# A minibinder on the helices of a diatom uridine kinase

The target was a uridine kinase from Bacillariophyta, the diatoms, possibly represented by a single domain. The site was a helical surface running from the target's A134 to R165, where nonpolar side chains such as L138, F153 and I157 lay near the charges of D135 and R165.

Target sequence: MIPITIGIAGGTGAGKTTLARKLFEALGGEENVNYLIHDSYYKCLKHKSIEERAKTNFDHPEALDTDLLIEHVRCLKQGVTCDVPTYDFTTHSRTDETKPMVTRKIILIEGILLFCHPVLAKEMDVKVFVDADADIRLARRLQRDTKERGRTFEEVIAQYQKTVRPMHEEWVEPSKKVADLIVHSNGHSMVVAVDMLTNHLRCKANISA

Starting binder, 74 residues: MSFLERVFTAPGWLLLEDRELPDASPEDRDTVYRALAYVRAAVMGISDEAVEELRRLLDRGDRAGVRAHFRRLQ

The binder met this site mainly with its third helix, helped by its first. All structures and effects described here came from computational prediction, and none was measured. Each variant was made from the running best and compared with it. Changed residues always belong to the binder, and those numbered above 100 belong to the target.

## The length of helix 3

The first variant combined D28P, Y38K and V39E. D28 had formed a salt bridge with the target's R165, Y38 had rested on D135 and I136, and V39 on A139, L142, Q143 and F153. The predicted effect was strongly negative, and no reliable complex emerged. Proline may have disturbed the helix, and a charge at 39 probably suited its largely nonpolar surroundings poorly.

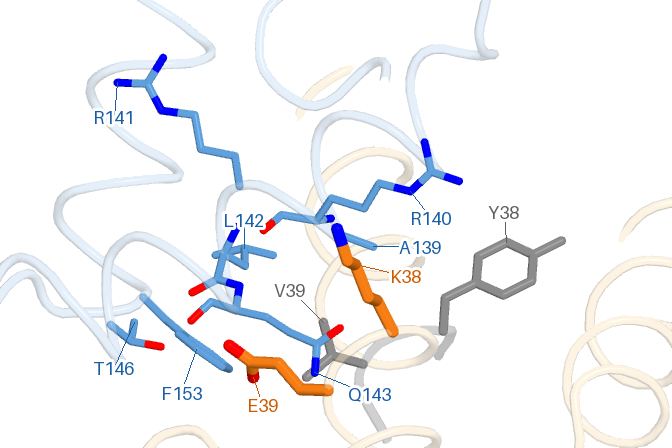
V39E and Y38K, overlaid on the earlier pose near A139, L142 and F153, with old side chains gray, new ones orange and target residues blue. In every panel, a dashed line is a polar contact in that particular model; the text goes by what most predictions agree on, which may be fewer bonds.

Next came E27R, V32I and Y38D. E27 had sat near the like-charged E169, V32 against I157, and Y38 against D135 and I136. Binding was predicted to weaken sharply, with the binder's placement left uncertain. Aspartate at 38 would have exchanged a broad ring for a negative charge beside D135, a plausible but unisolated cause.

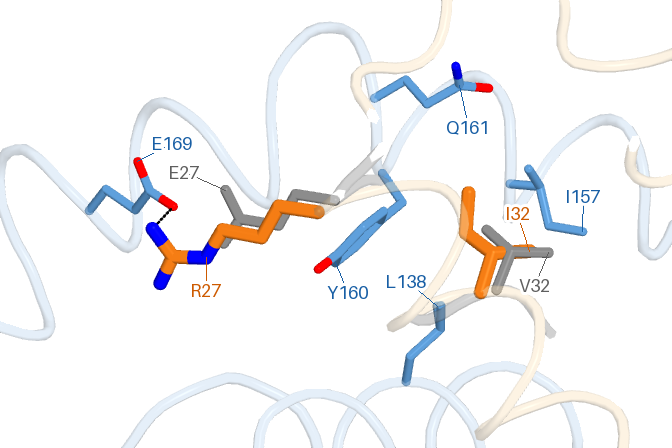
V32I and E27R near the target's I157, Y160 and E169.

## Helices 1 and 2 and the patch around Y160

R6Y in helix 1 and L16Y in helix 2 replaced residues without steady target contacts, while D28L removed the partner of R165. The modelled interaction got stronger, and this variant became the running best. Y6 lay against F153 and E154, L28 reached Y160, Q161 and R165, and Y16 made no lasting contact. The added nonpolar contact may have outweighed the lost salt bridge.

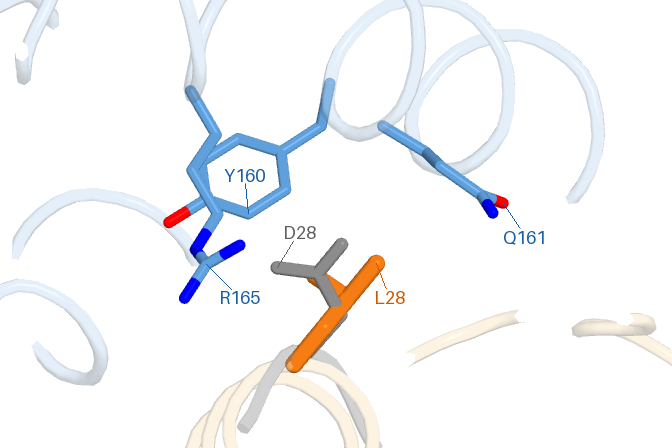
D28L beside the target's Y160, Q161 and R165.

L28I altered that leucine, and L36K replaced a helix 3 residue that had leaned on F153. Together they were predicted to weaken binding greatly, and the model gave no dependable pose. Lysine seemed the likelier cause, since it brought charge to an aromatic surface, whereas isoleucine stayed nonpolar.

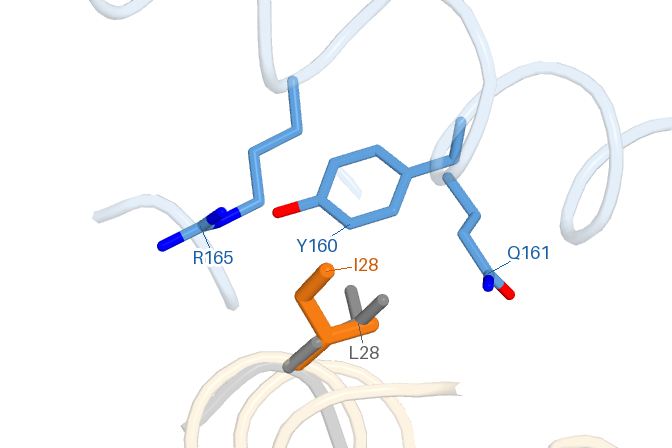
L28I with the target's Y160, Q161 and R165.

P11D in helix 2 and A64E in helix 5 changed residues that had no consistent contact with the target. Predicted binding was essentially unchanged, and the running best stayed. Neither new side chain engaged the target, which probably explained the tolerance.

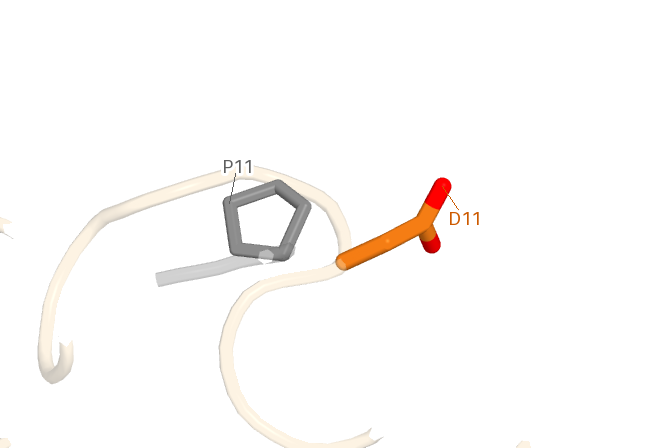
P11D, with no target residue close enough to draw.

## The helix 3 face over D135 and Y160

L28H and Y38V changed the residues covering Y160, Q161 and R165 at one end and D135 and I136 at the other. The modelled interaction became much weaker, without a trustworthy pose. Histidine was more polar than leucine and valine much smaller than tyrosine, so either could have cost packing.

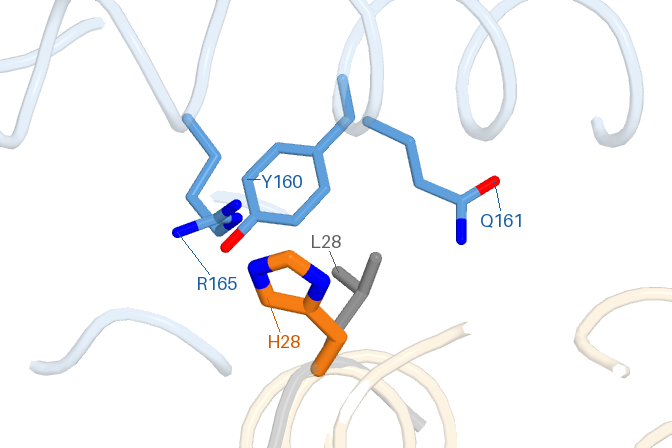
L28H next to the target's Y160, Q161 and R165.

Another variant paired L28E, at the same Y160 patch, with R34S, where arginine had formed a salt bridge to D135. A large negative effect was predicted, and the binder found no well-defined position. Glutamate might have paired with R165, but that apparently could not offset losing both the leucine and the bridge.

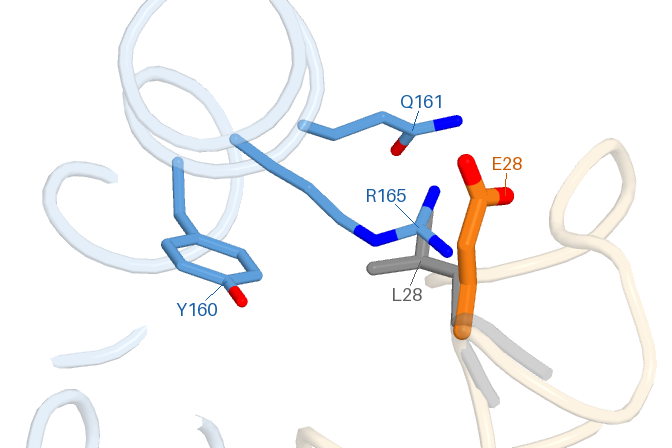
L28E, overlaid on the earlier pose beside Y160, Q161 and R165.

L28A shortened the side chain on the Y160 patch, and A35G removed a methyl group nestled among D135, L138 and A139. Predicted binding weakened markedly. The binder shifted: A28 kept only R165, G35 merely grazed D135, A139 and L142, and L36 left F153. Both changes removed nonpolar surface, and glycine may also have loosened the helix.

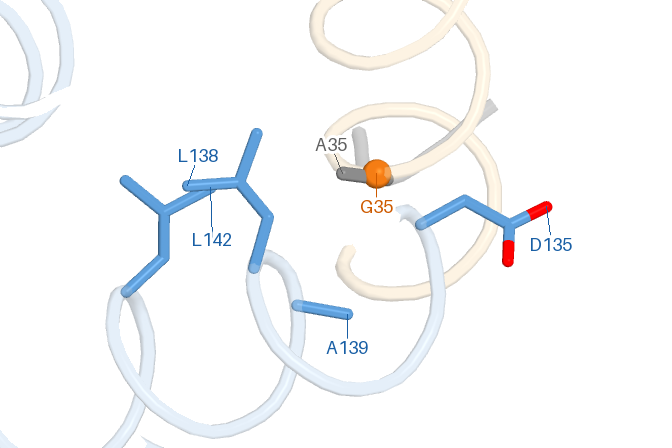
A35G near the target's D135, L138, A139 and L142.

Y6K replaced the ring lying on F153 and E154, and A35K lengthened the residue facing D135, L138 and A139. The modelled interaction got far weaker and no convincing arrangement remained. Lysine was probably too large where the helices approached so closely, although the lost tyrosine may have contributed.

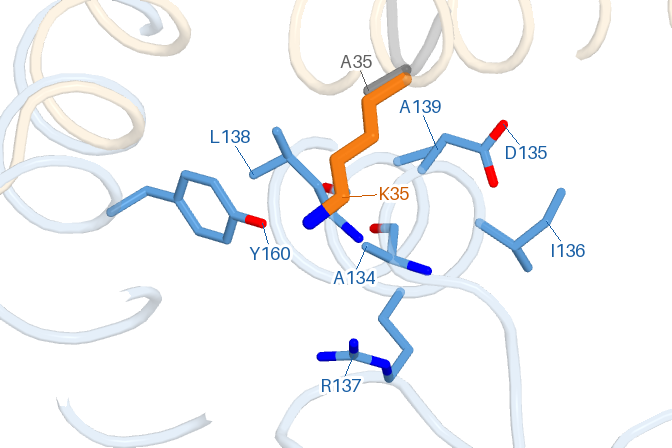
A35K, overlaid on the earlier pose near D135, L138 and A139.

## The loop and the first turns of helix 3

A24V enlarged a loop residue that had brushed Q161, while R34M removed the charge paired with D135. The predicted effect was again strongly negative. M34 still touched D135, V24 skimmed I157 and Q161, and the binder's D23 and S25 gained backbone hydrogen bonds to Q161. However, L28 and T31 both lost Y160. The new bonds apparently could not replace that packing and the salt bridge.

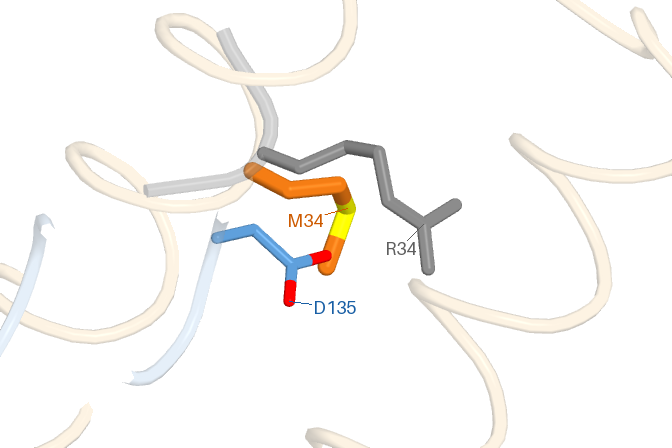
R34M beside the target's D135.

D23H, E27W and T31N followed. D23 and E27 had only light contact with Q161 and R165, respectively, whereas T31 had fitted against A134, D135 and Y160. These changes were predicted to weaken binding considerably. H23 still only brushed Q161, W27 reached A134 and R165, and N31 hydrogen-bonded to the D135 backbone but lost Y160. The pose moved, separating L28 from R165, A35 from D135 and V39 from L142. The local gains seemed to come at the expense of the whole helix's fit.

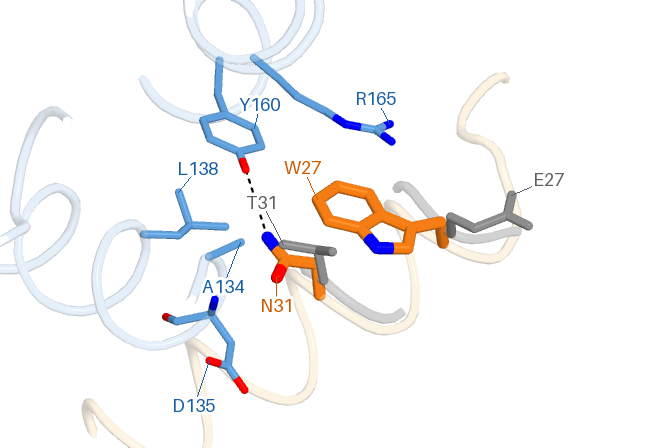
T31N and E27W near the target's A134, D135, Y160 and R165.

L28A was then combined with T31E, changing two residues that had both touched Y160. The predicted loss of binding was large, and no credible pose was obtained. Alanine offered less surface, while glutamate probably crowded the space at 31 and repelled D135.

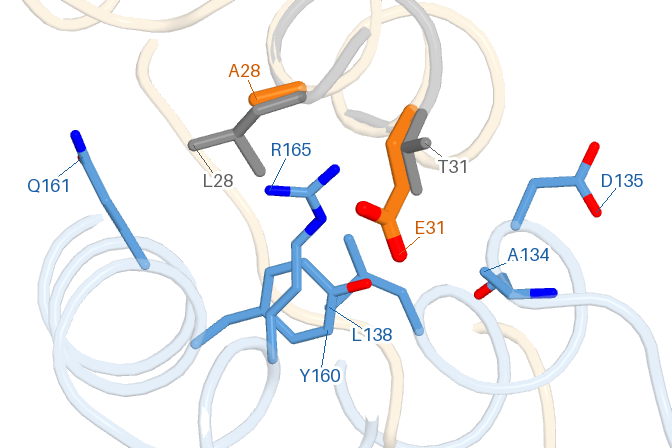
T31E and L28A, overlaid on the earlier pose near D135, Y160 and R165.

## The rim and centre of the interface

A10E in helix 2 and V43E late in helix 3 put acidic side chains at positions without steady target contact. The modelled interaction got much stronger, and both changes entered the running best. E10 remained off the interface and E43 only grazed F153. L36 moved from F153 to I157, and Y38 lost D135. These contacts did not explain the gain, and neither change could be credited alone.

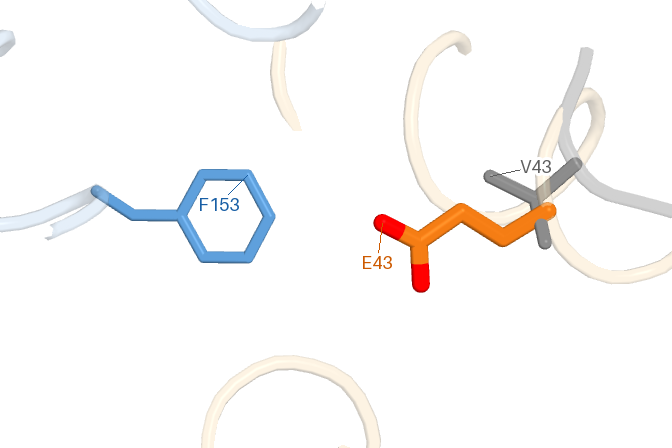
V43E near the target's F153.

L21M changed a loop residue lightly touching I157 and Q161, R34Y replaced the salt bridge partner of D135, and A35P altered the close contact with D135, L138 and A139. Binding was predicted to weaken severely, with no reliable docking. Proline probably distorted the middle of helix 3, and tyrosine could not supply the missing charge.

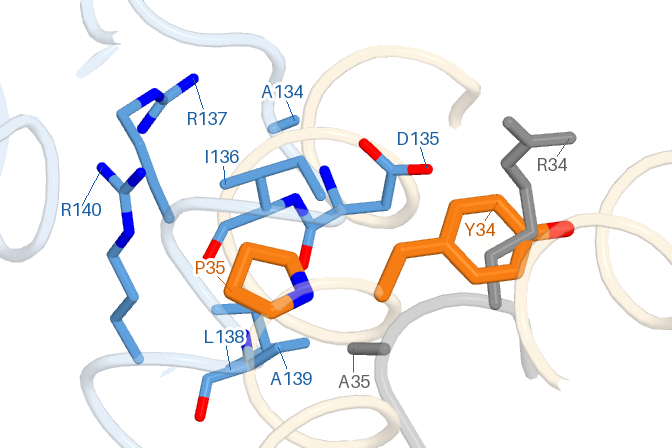
A35P and R34Y, overlaid on the earlier pose near D135, L138 and A139.

Y16N and E43L changed two rim residues: Y16 had by then been brushing E154 and I157, and E43 had grazed F153. The predicted effect was negative, so the running best stood. N16 made no steady contact and L43 just reached Q143. The tyrosine, the glutamate or both seemed to help, though such faint contacts left the reason unclear.

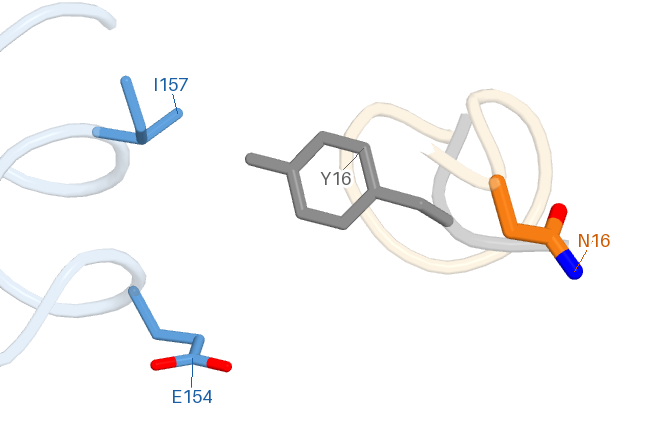
Y16N near the target's E154 and I157.

F3W, E27K and L28I were made together. In the running best, F3 of helix 1 lay on F153 and E154, E27 formed a salt bridge with R165, and L28 covered Y160, Q161 and R165. The predicted effect was about neutral, and the changes were not kept. W3 retained F153, K27 had no steady contact, I28 retained only R165, and T31 lost Y160. This suggested that the bridge at 27 and some Y160 packing were dispensable in this setting, and that L36K had driven the earlier loss alongside L28I.

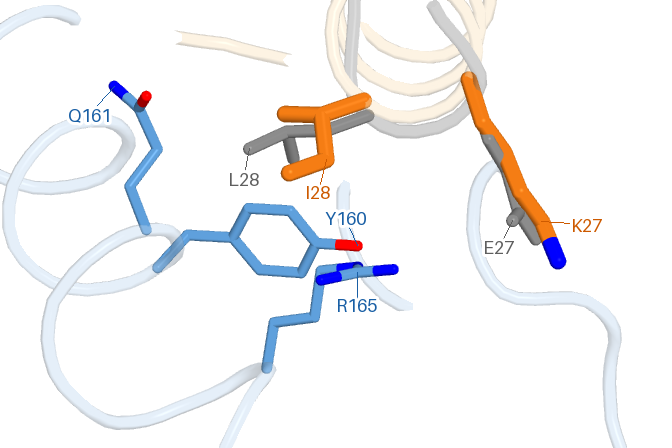
L28I and E27K near the target's Y160, Q161 and R165.

## What this surface asks of a binder

The best design overall carried R6Y, A10E, L16Y, D28L and V43E. It was predicted to bind much more strongly than the starting design, with a confidently modelled interface.

Final binder: MSFLEYVFTEPGWLLYEDRELPDASPELRDTVYRALAYVRAAEMGISDEAVEELRRLLDRGDRAGVRAHFRRLQ

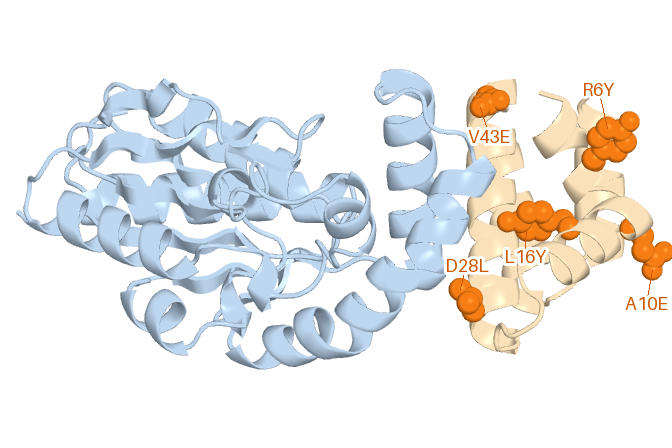
The final complex, with the target pale blue, the binder pale orange and the side chains that differ from the start as orange spheres.

Because changes came in groups, the preferences at single positions remained inferences. The predictions favored an intact helix 3 with a mostly nonpolar face: leucine, or perhaps isoleucine, at 28 near R165; compact threonine at 31; alanine at 35 against L138 and A139; V32 and L36 on I157; Y38 on I136; and V39 against L142 and F153. F3 and L4 added cover for F153. Every variant that removed the arginine at 34, the partner of D135, fared much worse, whereas the charge at 27 appeared negotiable. Glutamates at 10 and 43 were favored as a pair, for reasons unknown.

The predictions argued against proline or glycine in the contacting helix, against charges at 31, 35, 36, 38 or 39, and against gaining a hydrogen bond at the cost of the helix's overall fit.